# Minibinder designs against a Yersinia HicB antitoxin

The target is a HicB family antitoxin from a Yersinia type II toxin-antitoxin system, possibly one domain of it: MLFSVGLEVHKNTNDMYNIIIPALYAGRTIRVSAIEIKENILTIIREFILLTIESKLNTPDFSIENIKDAGFLAYASYPEYVTYNTWFIIDIGLSSFKGKQQRVSIAIPDFLITRIDYAVQSNHSIYRDRSHFFSEAAQNELAKLVGDKTL

The starting design is an 87-residue minibinder: MSEKENILAPFNIPKIDPKTKKELNELFKEYLKAKLGIPFGDKVKLLAIDIKNKTVNADGFSDEQKEIIKEMLFQYALKGVTFELKE

Co-folded model of the target and the binder:
Amino acid sequence: MLFSVGLEVHKNTNDMYNIIIPALYAGRTIRVSAIEIKENILTIIREFILLTIESKLNTPDFSIENIKDAGFLAYASYPEYVTYNTWFIIDIGLSSFKGKQQRVSIAIPDFLITRIDYAVQSNHSIYRDRSHFFSEAAQNELAKLVGDKTL
Amino acid sequence: MSEKENILAPFNIPKIDPKTKKELNELFKEYLKAKLGIPFGDKVKLLAIDIKNKTVNADGFSDEQKEIIKEMLFQYALKGVTFELKE
Repeated sequence: MLFSVGLEVHKNTNDMYNIIIPALYAGRTIRVSAIEIKENILTIIREFILLTIESKLNTPDFSIENIKDAGFLAYASYPEYVTYNTWFIIDIGLSSFKGKQQRVSIAIPDFLITRIDYAVQSNHSIYRDRSHFFSEAAQNELAKLVGDKTL
Repeated sequence: MSEKENILAPFNIPKIDPKTKKELNELFKEYLKAKLGIPFGDKVKLLAIDIKNKTVNADGFSDEQKEIIKEMLFQYALKGVTFELKE
């Protein structure tokens, strides 16, 4: 999938840059020298896109198929992005987010399983089944370890 | 909005009507997917666009891919949107 990524030099601080990914509603400020950003911008952008998508997979309304990129010409015209002079176009493969299901066995306290099953039953619009509940919980916990929502 | 000669609002392209922006965005996708071969070979590459200077940097693309990018930019120019490929 093609992503438009805006880059803005932070006016008040050398070696600071704002990065925006409009299709993901995500932005980040980074501190990096002009040399380091020139040499590492591809890696920085790619990692930011992948980590943002991984984090958003925990939200009920997020779908890989529904990501829309309006294009850099449209975004560069938006009032909120008018200060973003540089736009990168990057193709990111999203096939790695197509999970194969794997059966695993885990030991969980009986009282906790009972409470989980009750929560699934009571919230069936959110949780399809026990396995879905565990997948959502695991994704949320992983997001805490890797995600920094610095905006 | 800054009032300093629109330096912070580089809408030298902003007068492009919404229909033309949509057409150019679809043309851009066509060139990137159909003609450049997405993904850009077996490596992730960046196309870098400078709005103020109206330039495109395609460092790391082959000469053949750069010619395809030049063709795309020519189609942009036919619609009144000028960008030049940086050498």

The binder's first strand pairs with the target strand around Trp87 and Ile89. Its first helix meets target Phe72, Leu73 and Ser77, while the loop before its strand reaches target Ile41, Leu42 and Ile90. All structures and binding effects here are model predictions, and experiments might show otherwise.

## 1. Lys21→Asp

Lys21, in the binder's first helix, hydrogen-bonds to target Ser77. With this replacement, predicted affinity decreases sharply, and no reliable pose emerges. Aspartate is shorter and opposite in charge, so it probably cannot reproduce lysine's reach or hydrogen-bond donation.

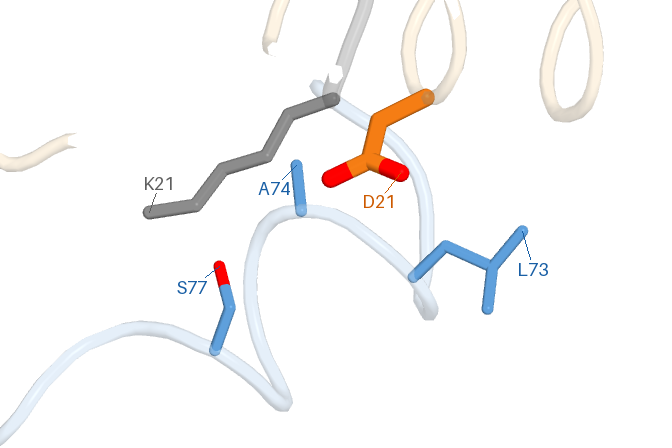
Lys21→Asp near target Leu73, Ala74 and Ser77, with the old side chain gray, the new one orange and target residues blue. Each close-up shows one of several predicted models, with close polar atoms joined by dashes; only those that persist from model to model count as bonds in the text.

## 2. Leu46→Ile

Binder Leu46 sits just before the strand, against target Ile41, Leu42, Phe88 and Ile90. Predicted affinity decreases. Isoleucine keeps only target Leu42 and Phe88, suggesting that a side chain branched close to the backbone cannot span this hydrophobic patch.

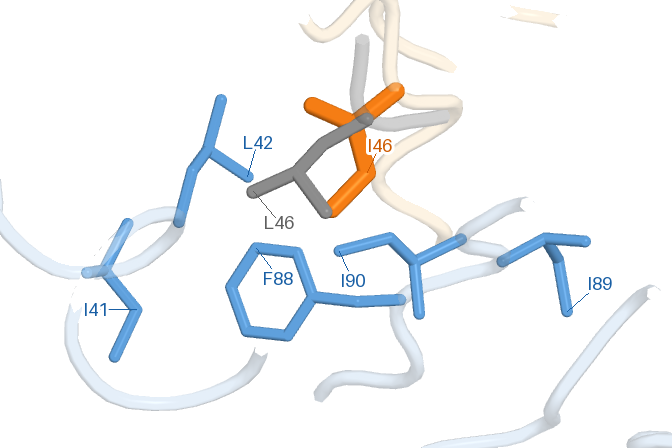
Leu46→Ile beside target Ile41, Leu42, Phe88 and Ile90.

## 3. Leu8→Tyr/Pro10→Gln/Val44→Thr

In the binder's loops, Leu8 grazes target Val82 and Thr83, Pro10 makes no lasting contact, and Val44 rests on target Leu42 and Ile90. Together the replacements decrease predicted affinity. Tyr8 settles against target Val82, while Gln10 and Thr44 have no stable contacts. The lost packing may contribute, but its effect is not isolated.

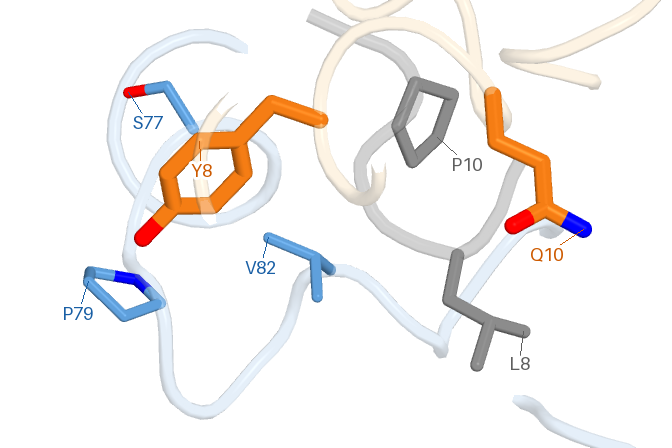
Leu8→Tyr/Pro10→Gln near target Ser77, Pro79 and Val82.

## 4. Leu46→Pro

Binder Leu46, which spans the patch from target Ile41 to Ile90, now becomes proline. The result is a decrease in predicted affinity. The pose shifts and Pro46 holds only target Leu42. Binder Val44 loses that same residue, though binder Leu32 gains target Ile89. Proline's compact ring likely lacks the necessary reach.

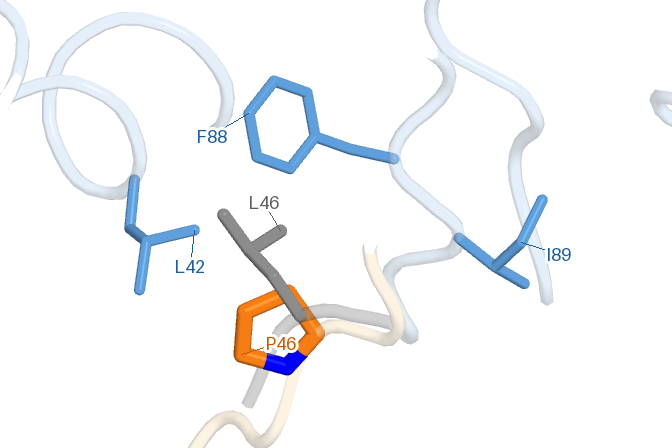
Leu46→Pro beside target Leu42, Phe88 and Ile89.

## 5. Ile13→Leu/Asn25→Ile/Leu47→Met

Binder Ile13 lies against target Leu73, Asn25 hydrogen-bonds to the backbone of target Ala70, and Leu47 pairs its backbone with target Ile89. Predicted affinity decreases steeply, leaving the pose uncertain. Isoleucine cannot make asparagine's side-chain hydrogen bond, which is one possible cause among the combined changes.

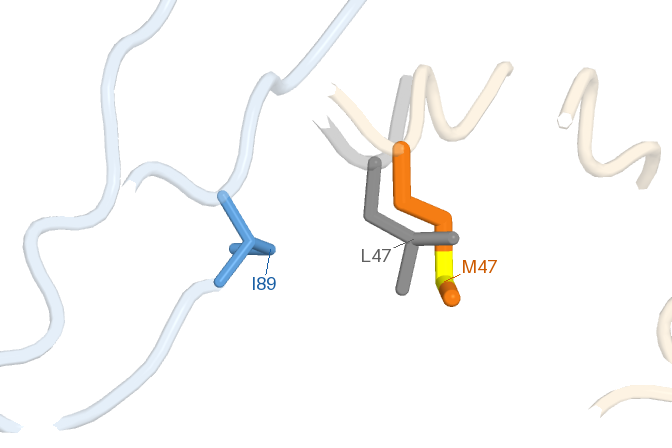
Leu47→Met beside target Ile89.

## 6. Ile38→Val

Ile38, in a binder loop, leans on target Asp91. Predicted affinity is essentially unchanged, and the starting sequence remains the working design. The smaller valine only brushes target Asp91, while binder Lys21 gains contact with target Leu73. Nonpolar packing against this charged residue probably contributes little.

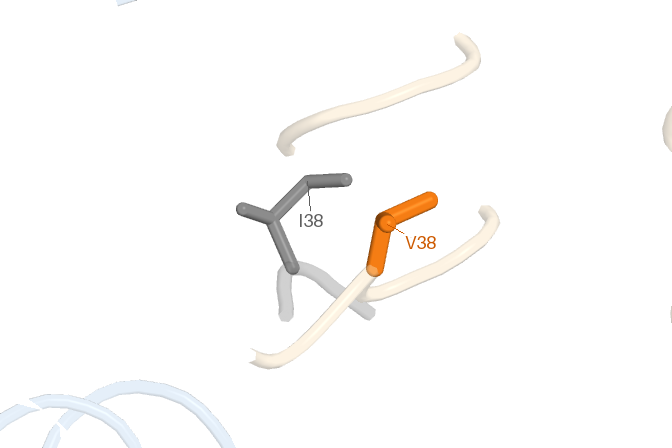
Ile38→Val, with no target residue close enough to draw.

## 7. Pro14→Asp/Lys52→Arg

Binder Pro14 has no persistent contact, and Lys52, just past the strand, makes a backbone hydrogen bond to target Asn85. Predicted affinity increases, and both replacements enter the working design. Arg52 keeps the bond and adds packing on target Asn85, Asp14 grazes target Ser77, and binder Lys21 gains target Leu73. Arginine's broad tip may suit this polar edge, though either replacement could be responsible.

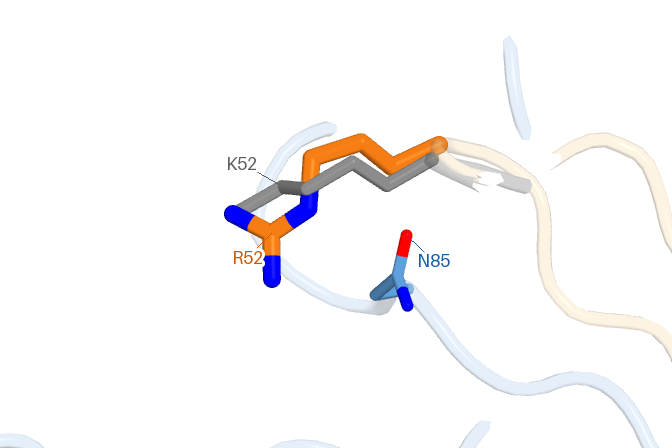
Lys52→Arg beside target Asn85.

## 8. Ala48→Arg/Ile49→Ser/Val81→Met

In the binder's strand, Ala48 touches target Phe88, while Ile49 contacts target Phe72, Trp87 and Ile89 and pairs backbones with Trp87. Binder Val81 touches target Leu73. A large decrease in predicted affinity follows, with no dependable pose. Small, polar serine would leave the aromatic surface poorly covered, although the larger replacements may also interfere.

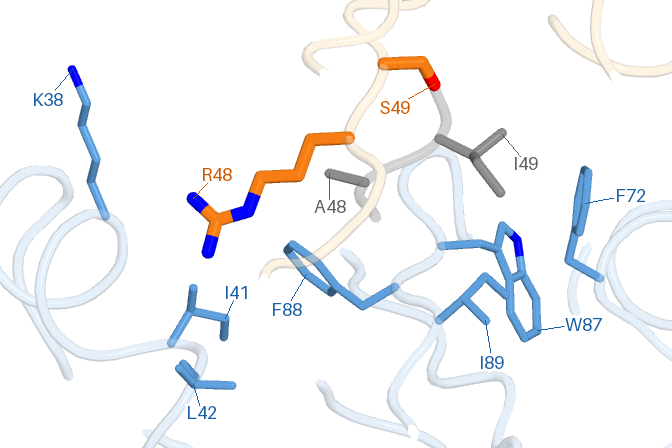
Ile49→Ser/Ala48→Arg near target Phe72, Trp87, Phe88 and Ile89.

## 9. Lys45→Phe/Ile51→Val/Phe83→His

Binder Lys45 skims target Leu42, Ile89 and Ile90. Ile51 contacts target Phe72, Ala76, Asn85 and Trp87, and Phe83 covers target Phe72 and Leu73. Predicted affinity decreases markedly, and the binder cannot be placed with confidence. Polar histidine may suit that hydrophobic surface poorly, but the cause remains unresolved.

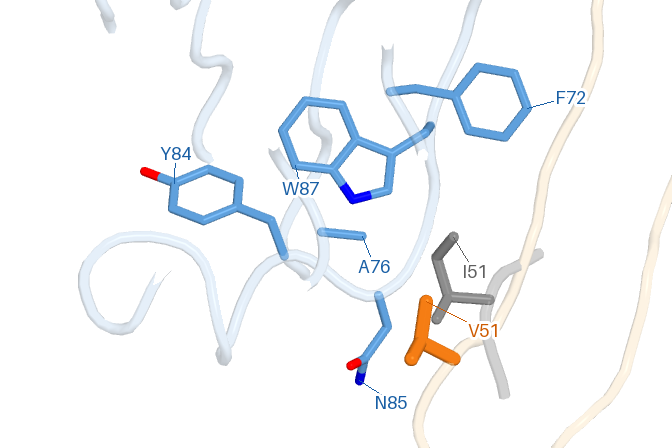
Ile51→Val near target Phe72, Ala76, Asn85 and Trp87.

## 10. Ile49→Gln/Val81→Phe

Binder Ile49 lies on target Phe72, Trp87 and Ile89, and Val81 on target Leu73. This pair greatly decreases predicted affinity and gives no reliable pose. As in design 8, position 49 turns polar while position 81 grows, so either lost hydrophobic packing or crowding could explain it.

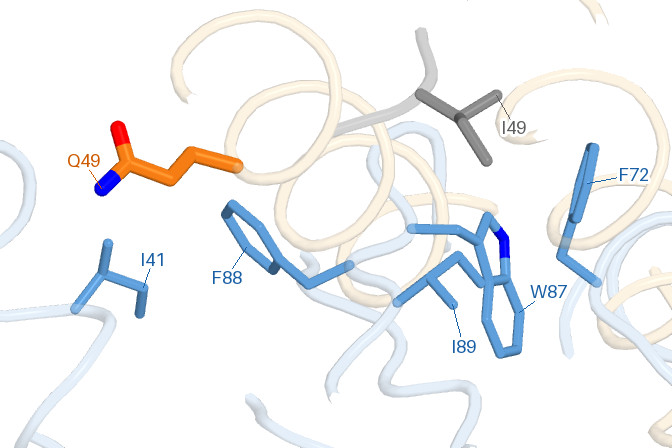
Ile49→Gln near target Phe72, Trp87 and Ile89.

## 11. Phe28→Gln

Phe28 projects from the binder's first helix onto target Phe72 and Ile89. Predicted affinity increases, and Gln28 joins the working design. It keeps only target Ile89, but binder Asn25, Leu32 and Lys33 gain packing on target Ala70, Ile89 and Asp91, respectively. Removing the bulky ring may let the whole helix seat better.

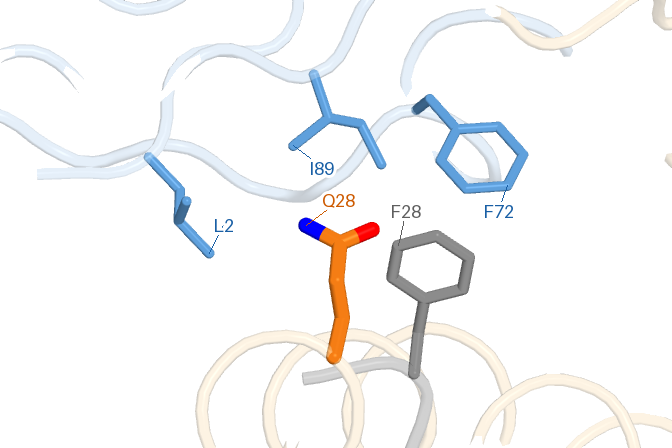
Phe28→Gln near target Leu2, Phe72 and Ile89.

## 12. Lys21→Glu/Val81→Glu/Phe83→Ile

Binder Lys21 contacts target Leu73 and Ala74 and bonds to Ser77. Binder Val81 and Phe83 also cover target Leu73, with Phe83 extending to Phe72. Predicted affinity decreases sharply, without a trustworthy pose. An acid at position 21 echoes design 1, and another charge beside target Leu73 may add to the cost.

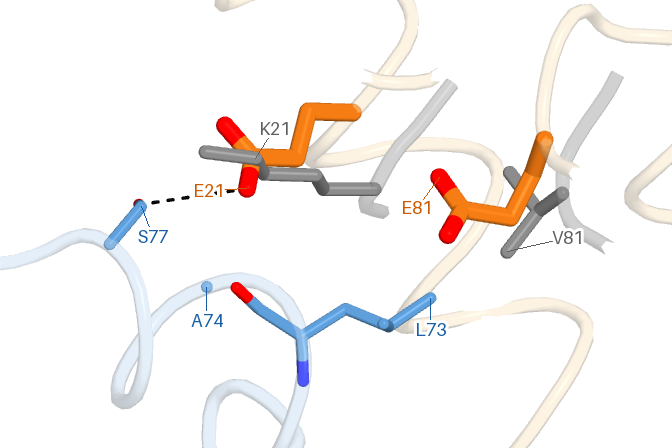
Lys21→Glu/Val81→Glu near target Leu73, Ala74 and Ser77.

## 13. Ile13→Val/Leu47→Met/Asp50→Glu

Binder Ile13 touches target Leu73 and Ala76, Leu47 pairs with and rests on target Ile89, and Asp50 hydrogen-bonds to target Asn85. The decrease in predicted affinity is large, and the pose is unresolved. These conservative replacements may disturb a close fit, but no contacts are available to show which matters.

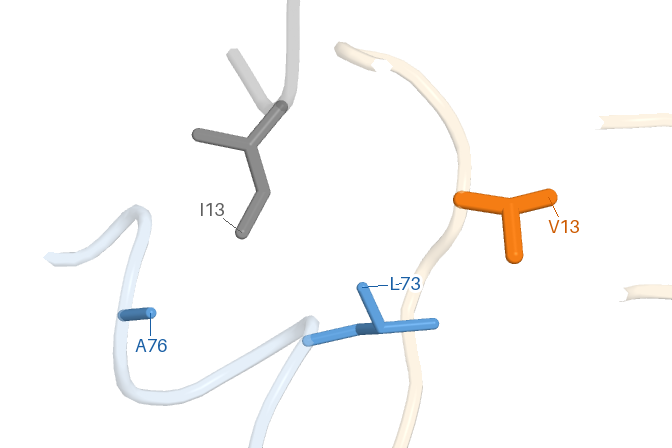
Ile13→Val beside target Leu73 and Ala76.

## 14. Lys33→Ala/Leu47→Met/Ile49→Val

Binder Lys33 touches target Leu2 and forms a salt bridge with Asp91. Leu47 and Ile49 anchor the binder's strand along target Ile89 and Trp87. Predicted affinity holds about level, so the working design stands.

Ala33 loses the bridge, while Met47 preserves leucine's contacts. Val49 gives up target Ile89 but keeps Phe72 and Trp87, and binder Gln28 gains target Phe72. A smaller hydrophobic residue thus seems acceptable at 49, and Met47 alone is unlikely to explain designs 5 and 13.

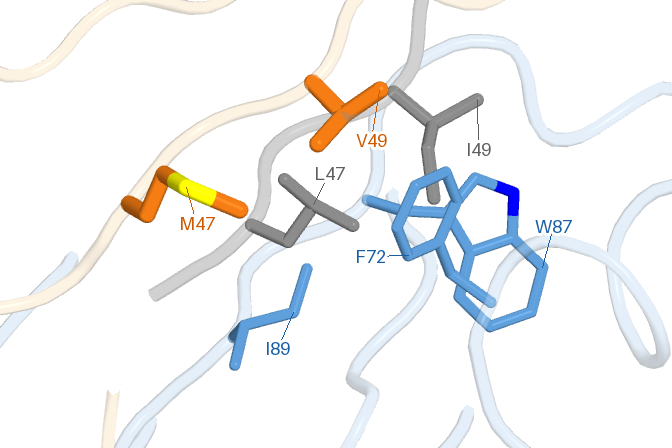
Ile49→Val/Leu47→Met near target Phe72, Trp87 and Ile89.

## 15. Pro39→Tyr/Asp42→His/Ile51→Thr

Binder Pro39 and Asp42 make no lasting contacts, whereas Ile51 nestles among target Phe72, Ala76, Asn85 and Trp87. Here predicted affinity decreases. Tyr39 and His42 remain unengaged. Thr51 packs only against target Phe72 and bonds to the Asn85 backbone, while binder Asp50 and Arg52 lose their bonds to Asn85. Either this rearrangement or altered loop geometry could contribute.

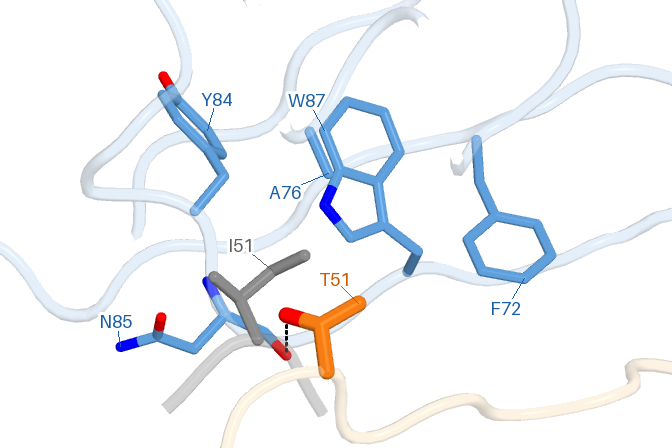
Ile51→Thr near target Phe72, Ala76, Asn85 and Trp87.

## 16. Lys43→Gly/Val44→Glu/Ala48→Glu

Binder Lys43 has no stable contact, Val44 touches target Leu42, Arg46 and Ile90, and Ala48 touches target Phe88. The combination increases predicted affinity and is carried forward.

Gly43 makes backbone hydrogen bonds with target Arg46 and Asp91, perhaps because glycine lets the loop bend closer. Glu44 only grazes the target, so valine's packing appears dispensable here, and Glu48 covers target Thr86 and Phe88. Binder Lys29 and Phe40 gain target Leu2, with Phe40 also reaching Ile89. The individual contributions are unknown.

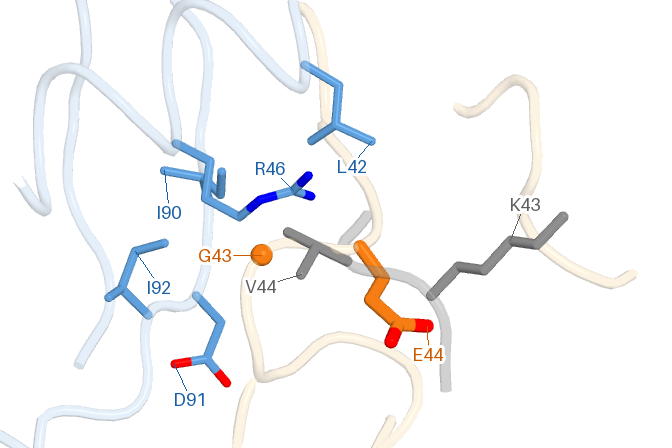
Val44→Glu/Lys43→Gly near target Leu42, Arg46, Ile90 and Asp91.

## 17. Gly41→Ser/Lys45→Gln/Leu46→Met

Binder Gly41 brushes target Asp91, and Lys45 skims target Leu42, Ile89 and Ile90. Binder Leu46 now contacts target Ile41, Leu42, Ile45, Phe88 and Ile90. An increase in predicted affinity makes this the working design.

Ser41 and Gln45 stay peripheral, and Met46 keeps all of leucine's partners. Binder Lys29 and Leu32 lose target Leu2, and Phe40 loses target Ile89. Flexible methionine may fit the patch well, but the contacts do not explain the gain.

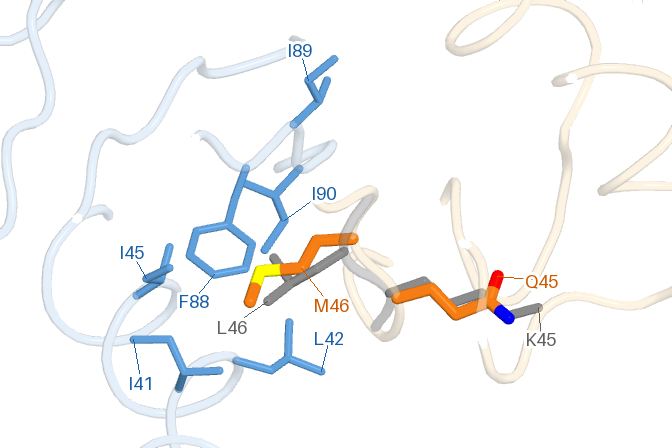
Leu46→Met/Lys45→Gln near target Ile41, Leu42, Ile45, Phe88 and Ile90.

## 18. Lys33→Gly/Ile51→Asn

Binder Lys33 touches target Leu2 and bridges to Asp91, while Ile51 contacts target Phe72, Ala76, Asn85 and Trp87. Predicted affinity barely changes, and neither replacement is kept.

Gly33 scarcely reaches the target, and Asn51 retains only backbone pairing with target Asn85. Binder Asp50 and Arg52 lose their bonds to that residue, and Glu48 loses target Thr86, while Phe40 regains target Ile89. Such tolerance argues against blaming position 51 alone for designs 9 and 15.

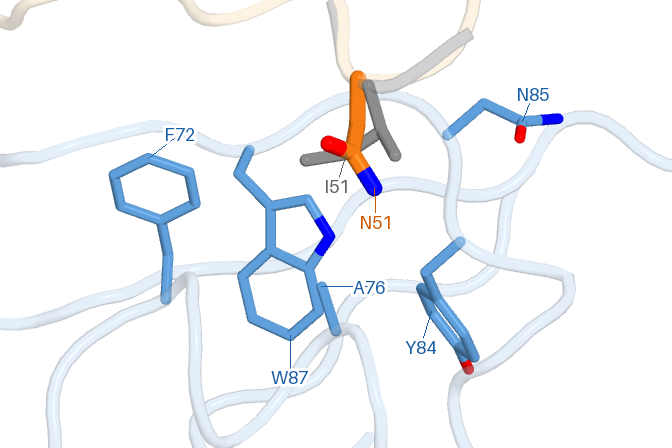
Ile51→Asn near target Phe72, Ala76, Asn85 and Trp87.

## The final design and what the target favors

Design 17 is the best overall, with a confidently modelled interface and predicted affinity far above the start: MSEKENILAPFNIDKIDPKTKKELNELQKEYLKAKLGIPFSDGEQMLEIDIRNKTVNADGFSDEQKEIIKEMLFQYALKGVTFELKE

It carries Pro14→Asp/Phe28→Gln/Gly41→Ser/Lys43→Gly/Val44→Glu/Lys45→Gln/Leu46→Met/Ala48→Glu/Lys52→Arg.

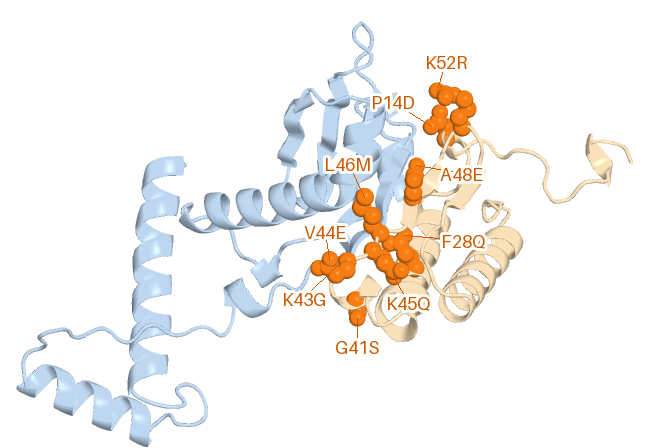
The final complex, with the target pale blue, the binder pale orange and side chains that differ from the start as orange spheres.

The predictions favor a binder whose residues 47, 49 and 51 pair backbones with target Ile89, Trp87 and Asn85. Binder position 46 needs hydrophobic reach across target Ile41, Leu42, Ile45, Phe88 and Ile90, which leucine or methionine supplies better than isoleucine or proline. Position 49 appears to prefer isoleucine or valine over polar residues.

In the binder's helix, the predictions favor Lys21 over an acid near target Ser77, and Gln28 over phenylalanine. Binder Ile13, Val81 and Phe83 around target Leu73 are prudent to keep, along with Asn25, though none was varied alone. Gly43, Glu48 and Arg52 add contacts in favorable combinations. The binder's Lys33 salt bridge and Ile38 packing seem less important, and evidence for the Ile51 side chain is mixed.